Engineer: What surface does this binder cover?

Analyst: A patch of helices and neighbouring loops on a bacterial reactive intermediate/imine deaminase, mixing charged and hydrophobic side chains. Every structure and binding outcome here is computed, not measured.

Engineer: The target sequence is: MKKIINSSDAPSAIGTYSQAVLADKFLYISGQIPLEPSSMKLVEGVDNQIRKVFQNISAILKEAEMDFSNIIKLNILLDDLENFSLVNEIMSEIFIEPYPARAAYEVSKLPKNSSIEIETIAFKDSDN

The starting binder, an 88-residue miniprotein, is: GGGSSSSKSEKAKLSKKAAKFRLKYLLEAKKLIKEKGITNDKELYKFIKELADKDPLFFDLVAQYAKKYPDNFKGFLKEIDKEIKRLQ

Folding the sequences together gives this model.
Amino acid sequence: MKKIINSSDAPSAIGTYSQAVLADKFLYISGQIPLEPSSMKLVEGVDNQIRKVFQNISAILKEAEMDFSNIIKLNILLDDLENFSLVNEIMSEIFIEPYPARAAYEVSKLPKNSSIEIETIAFKDSDN
Amino acid sequence: GGGSSSSKSEKAKLSKKAAKFRLKYLLEAKKLIKEKGITNDKELYKFIKELADKDPLFFDLVAQYAKKYPDNFKGFLKEIDKEIKRLQ
């Protein structure tokens, strides 16, 4: 069974995509960029942008009755791979072992000139 | 596999900034547990979920610690105390 997940505490989907799709036990979260949900404005500063993306992911997970322990894969898109060490630093604050699977790579441009976008897959390992 | 870069045997060291953030959240969790008289996972999730709207990363960090000790609230509390001592 497929269900659309939409949290008002994360940036709304304003295009041809869903904020997230729950397919059986797997939650597929669209790439999150560091927008304030209420204003849809980009937060300033790379550190703040990384934190905001994780906050937006957290809100979507919560709507699906999940949390960071349910994350199985993160795809981290950076406009400058020099910022990967800062991502690692921030992730060390908010994730404990075991860590999710992860990829990180540099892209030429992100939506709204974001410094970071993160695509997330989560898994609901306990019954609803 | 042989030749892989995954040979690190110890946990990565936390920076001073990362340790400060974790410590703040773990102390806040201990305070909440004491104030509300929380004695099990179900009660814990109820109260941290109520706070998630204001500080969602607090919820996610505490939930990760709790899920390492499913149905073992005593083990969770020991881990939290151990982590607080390590991070101070």

Each round builds on the best design so far, the parent sequence. First comes K17L/A52L/L61F/K68Y. Binder K17 pairs with target D47, while A52, L61 and K68 rest on target K62, I94 and I96. Is binding more or less avid?

Analyst: Far less, the model predicts. No reliable pose emerges, so no single swap can be blamed.

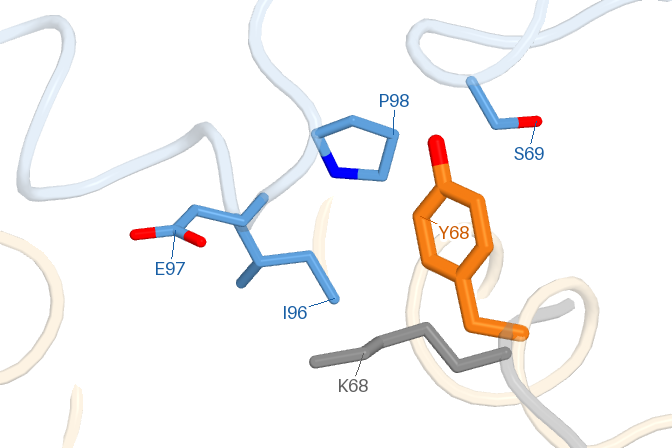
K68Y near target I96 and E97, with the old side chain gray, the new one orange and target residues blue. The close-ups each come from a single predicted structure, whose polar contacts are dashed; the text follows the consensus of the predictions, so the two can differ.

Engineer: Is A18T/R22Y/A52D/D53Q worth pursuing? Binder A18 touches target E93, R22 hydrogen-bonds to the backbone of target S92 and F95, and A52 and D53 meet target K62.

Analyst: No, predicted binding is much worse. Again the placement is uncertain, leaving the cause open.

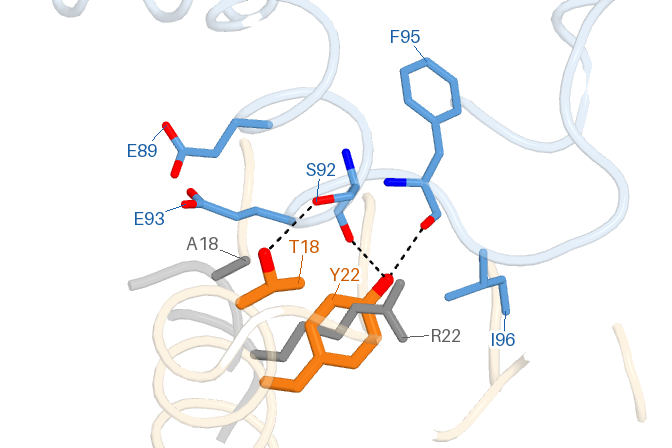
R22Y and A18T near target S92, E93 and F95.

Engineer: Suppose we introduce A18N/D53R/L57M/D60S. Beyond the A18 and D53 contacts, binder L57 lies against target F54, Q55, F68 and I94, and D60 hydrogen-bonds to target S58 and F68. What happens?

Analyst: Predicted binding decreases. Binder M57 keeps leucine's partners and N18 reaches the backbone of target E89, but R53 loses the salt bridge to target K62 and S60 the bond to target F68. Either loss could contribute.

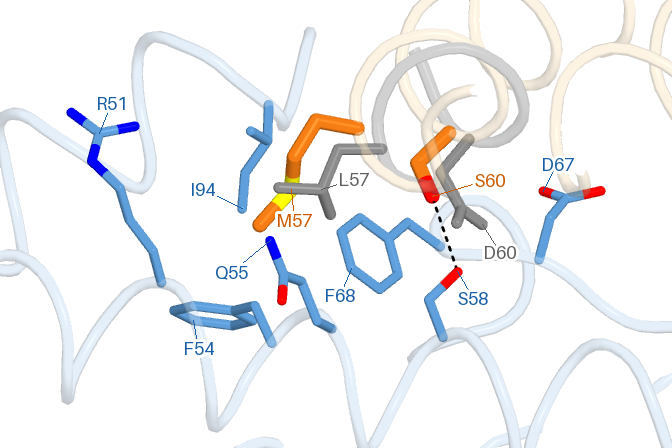
L57M and D60S among target F54, S58, F68 and I94.

Engineer: Is D60Q a downgrade? That binder aspartate also sits close to target D67.

Analyst: No, a predicted upgrade, and it becomes the parent sequence. Binder Q60 keeps both hydrogen bonds and adds packing against target S58 and D67. The neutral amide probably relieves repulsion between the two acids.

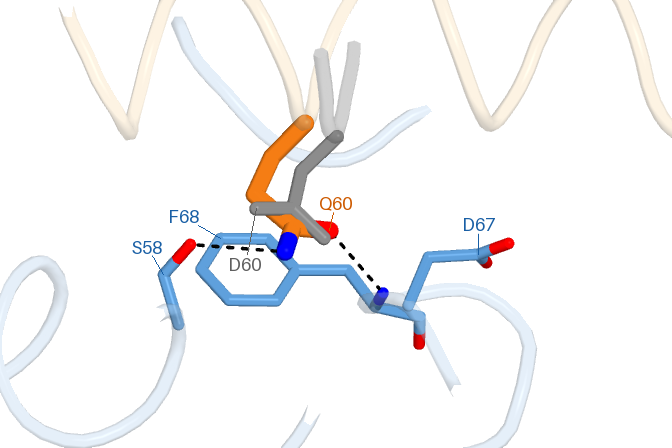
D60Q beside target S58, D67 and F68.

Engineer: What affinity change is expected for Q60K/K67Q? Binder Q60 holds those contacts, and K67 salt-bridges target D67 and hydrogen-bonds to target S69 and N70.

Analyst: A large predicted decrease, without a dependable pose. Both swaps alter polar contacts around target D67, but their effects can't be separated.

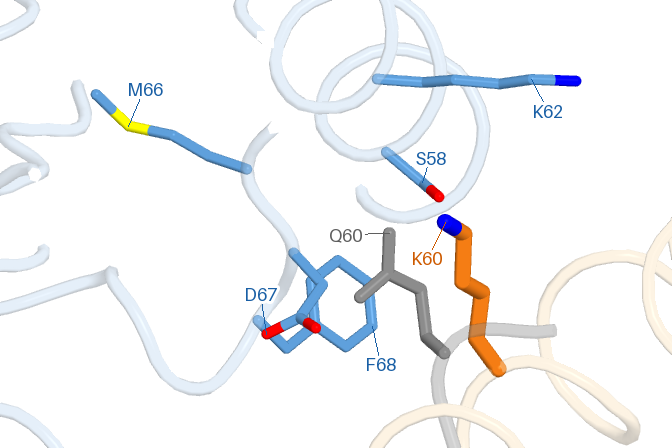
Q60K near target S58, D67 and F68.

Engineer: What does R22K do to the strength of the complex? The arginine bonds to the backbone of target S92 and F95.

Analyst: Nothing notable in the prediction, so the parent stays. Lysine keeps both bonds and leans on target E93. Either cation seems able to serve these backbone carbonyls.

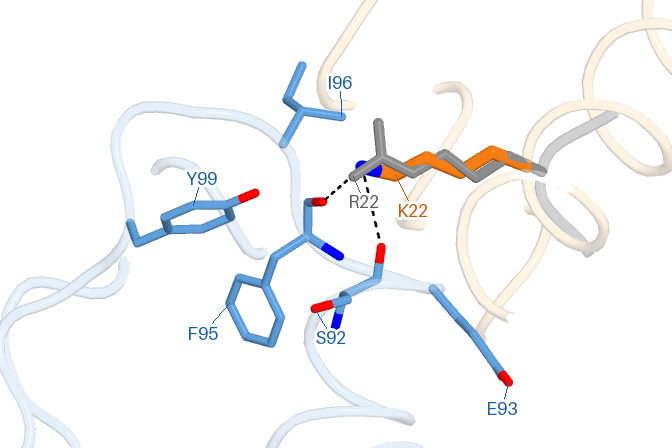
R22K beside target S92, E93 and F95.

Engineer: After S9W/F21Y/L61I/Q64H, is binding more or less avid? Binder S9 has no lasting contact, F21 covers target E93 and I94, and L61 grazes that area. Binder Q64 touches target F68, S69 and I96 and bonds to the backbone of target I94 and I96.

Analyst: Much less, by prediction. Binder W9 finds no partner, Y21 loses target I94, I61 meets target I94 and I96, and H64 retains only packing on target I96. Losing glutamine's backbone bonds is a plausible cause, though not isolated.

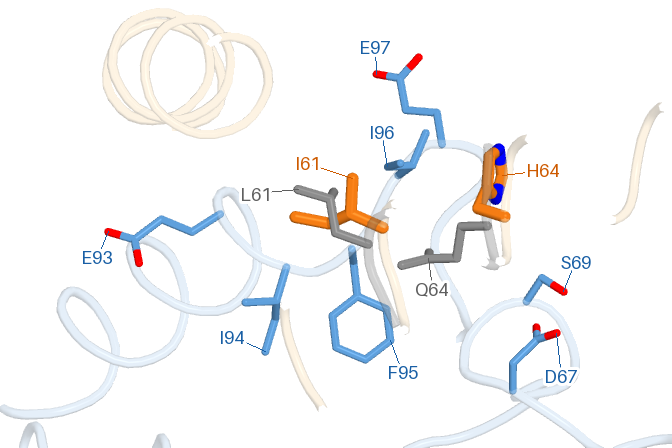
Q64H and L61I near target I94, F95 and I96.

Engineer: Is K17R worth pursuing? The lysine pairs with target D47, touches target E89 and lies near target R51.

Analyst: Not for predicted binding, which is about unchanged. Arginine adds a salt bridge to target E93 but stays near target R51, and binder A12 loses a backbone bond to target E97. Gain and loss may cancel.

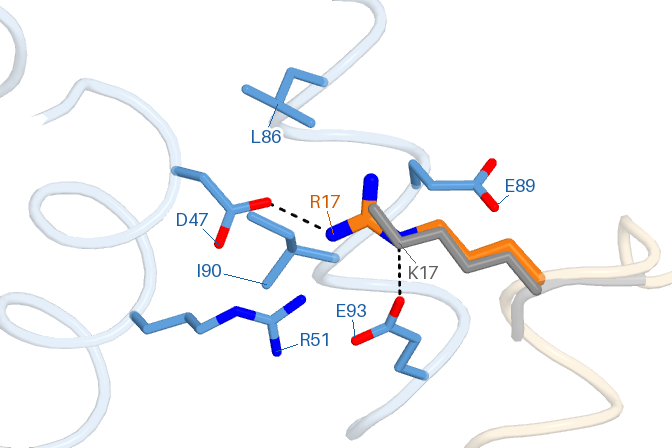
K17R among target D47, R51, E89 and E93.

Engineer: What happens with Y25M/K67H? Binder Y25 has no stable contact, and K67 still engages target D67, S69 and N70.

Analyst: Predicted binding increases, and both swaps carry forward. Binder H67 trades the salt bridge for hydrogen bonds to target D67, S69, D125 and N128. M25 makes no steady contact, so that wider network is the likelier explanation, although neither swap appears alone.

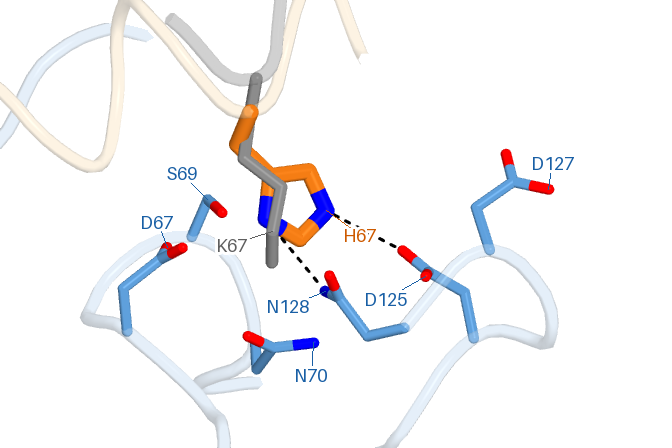
K67H among target D67, S69, D125 and N128.

Engineer: Should K11R/L14Y count as a downgrade? Binder K11 brushes target E97, and L14 rests on target S92.

Analyst: Yes, a predicted downgrade. Binder R11 has no regular partner and Y14 hardly reaches target S92. The ring may fit poorly at this edge.

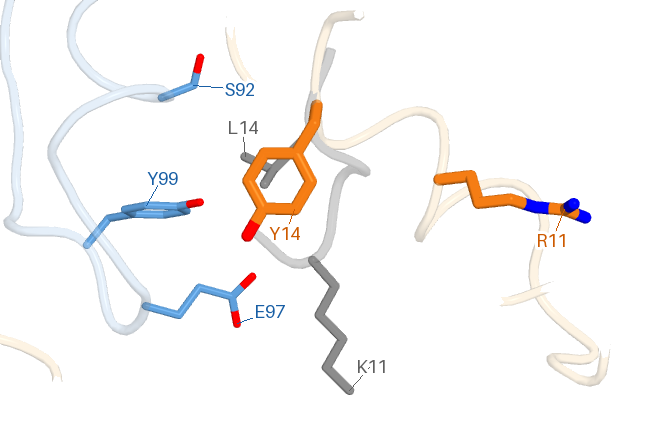
L14Y and K11R near target S92 and E97.

Engineer: What affinity change is expected for K68R? The lysine lies against target I96.

Analyst: None to speak of in the model. Arginine keeps that packing and bonds to the backbone of target E97, while binder L14 slips off target S92, perhaps offsetting the gain.

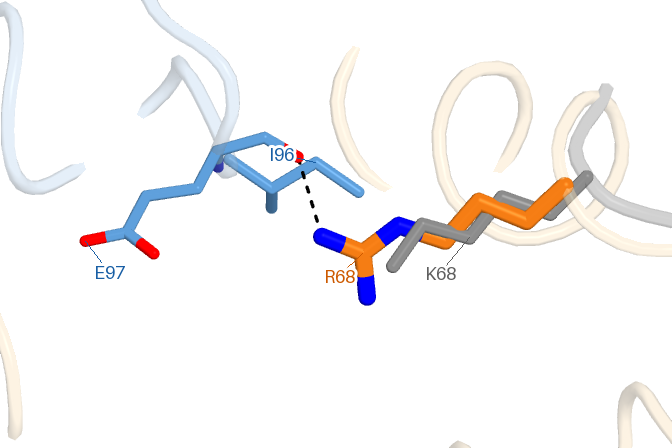
K68R beside target I96 and E97.

Engineer: What does L14A/F21R/R22K/K68R do to the complex? Binder L14 touches target S92, F21 target E93, R22 the target's S92 and F95 backbone, and K68 target I96.

Analyst: It is predicted to strengthen it, giving a new parent. Binder R21 salt-bridges target E89 and E93, despite nearby target R51. A14 only skims target E89, while K22 and R68 repeat the contacts they make as single swaps. Since those two change little alone, the new bridges are an appealing explanation, but L14A could contribute.

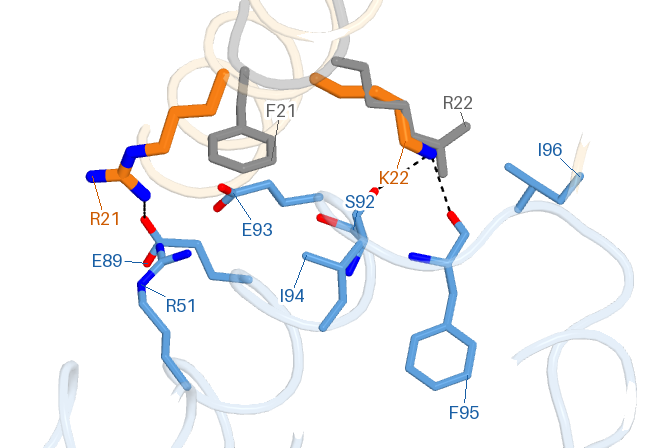
R22K and F21R near target E89, S92, E93 and F95.

Engineer: After A18D, is binding more or less avid? That binder alanine now sits against target E89.

Analyst: Far less, according to the prediction. Aspartate puts a negative charge right beside that glutamate, so repulsion is the likely cause.

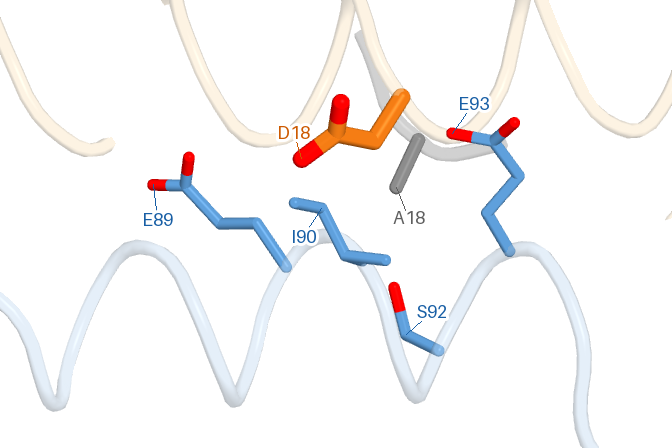
A18D near target E89 and E93.

Engineer: Is K17R/F59A worth pursuing? In this parent, binder K17 has no persistent contact, and F59 just grazes target S58 and K62.

Analyst: Yes, it is predicted to bind better, and both swaps stay. Binder R17 salt-bridges target E89, while A59 makes no steady contact. K17R alone is neutral in the earlier parent, so the gain may depend on its changed neighbours or on removing the phenylalanine.

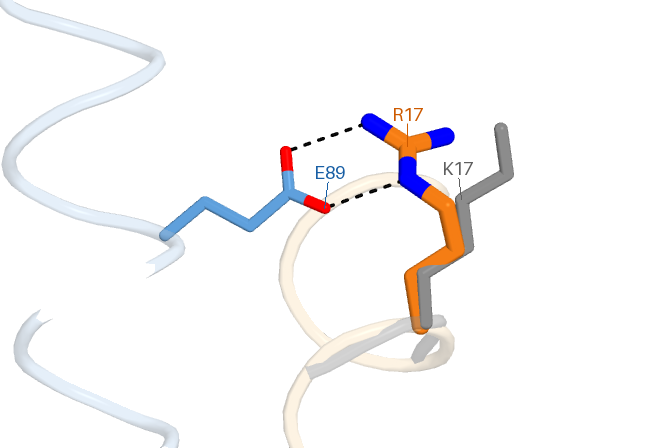
K17R beside target E89.

Engineer: Suppose we introduce L61R/H67N. Binder L61 lightly touches target E93, I94 and I96, and H67 bonds to target D67, S69 and D125. What happens?

Analyst: Predicted binding falls sharply. Binder R61 gains backbone bonds to target S92, E93 and F95, but K22 loses its bond to target S92, A18 loses its packing, and N67 misses target D125. Arginine may compete with binder K22, though the weaker network at binder position 67 could also matter.

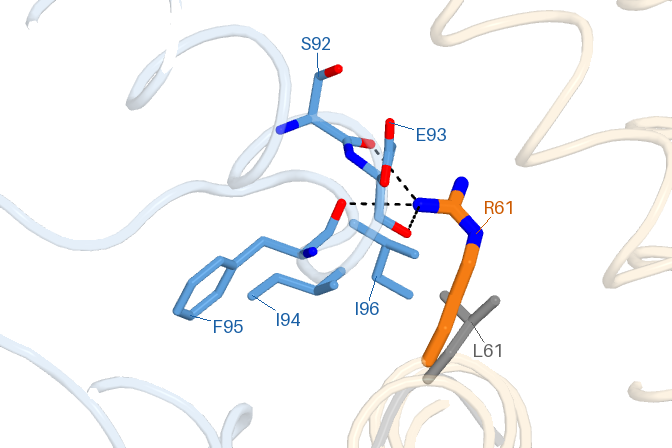
L61R near target S92, E93, F95 and I96.

Engineer: Is A52R/A63G/Q64K/R68K a downgrade? Binder A52 and A63 touch target K62 and D67, Q64 bonds to the backbone of target I94 and I96, and R68 to that of target E97.

Analyst: Yes, a large predicted one, with no trustworthy pose. Glycine can destabilize a helix and lysine cannot accept hydrogen bonds as glutamine does, but the cause is unresolved.

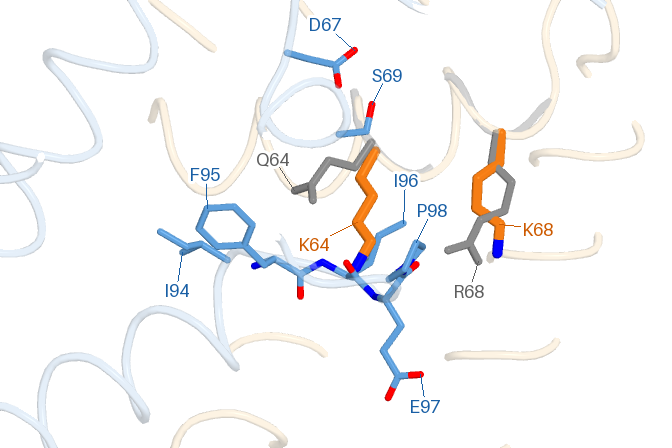
Q64K and R68K near target I94, I96 and E97, with the variant laid onto the earlier design's pose.

Engineer: Which design comes out best overall?

Analyst: The one combining L14A/K17R/F21R/R22K/Y25M/F59A/D60Q/K67H/K68R. It has a confidently modelled interface and far better predicted binding than the start.

Its sequence is: GGGSSSSKSEKAKASKRAAKRKLKMLLEAKKLIKEKGITNDKELYKFIKELADKDPLFAQLVAQYAHRYPDNFKGFLKEIDKEIKRLQ

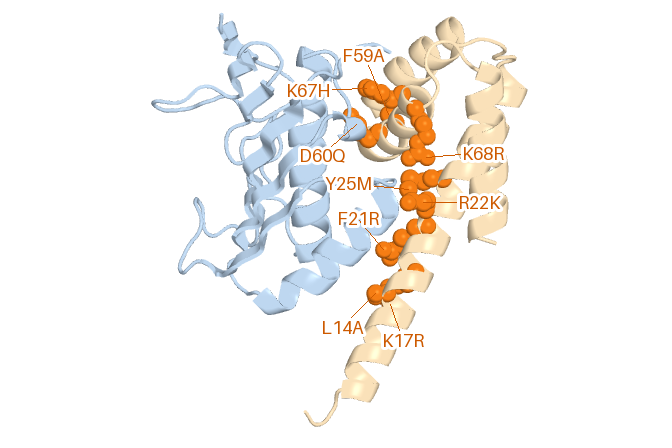
The whole final complex, with the target pale blue, the binder pale orange and side chains that differ from the start as orange spheres.

Engineer: So what does this target want from a binder?

Analyst: On the binder's first helix, the predictions favor cations at 17 and 21 facing target E89 and E93, a small neutral residue at 18, and lysine or arginine at 22 for the backbone of target S92 and F95.

On the third helix, they favor a hydrophobic residue at 57 against target F54, F68 and I94, glutamine at 60 by target S58 and D67, glutamine at 64 for the backbone of target I94 and I96, and histidine at 67 reaching target D67, S69 and D125. Between those helices, binder D53 pairs with target K62.

The clearest things to avoid are acids at binder positions 18 and 60, which face target acids. Replacing binder A52, L61 or Q64 also accompanies large predicted losses, though always alongside other swaps, so those warnings are less certain.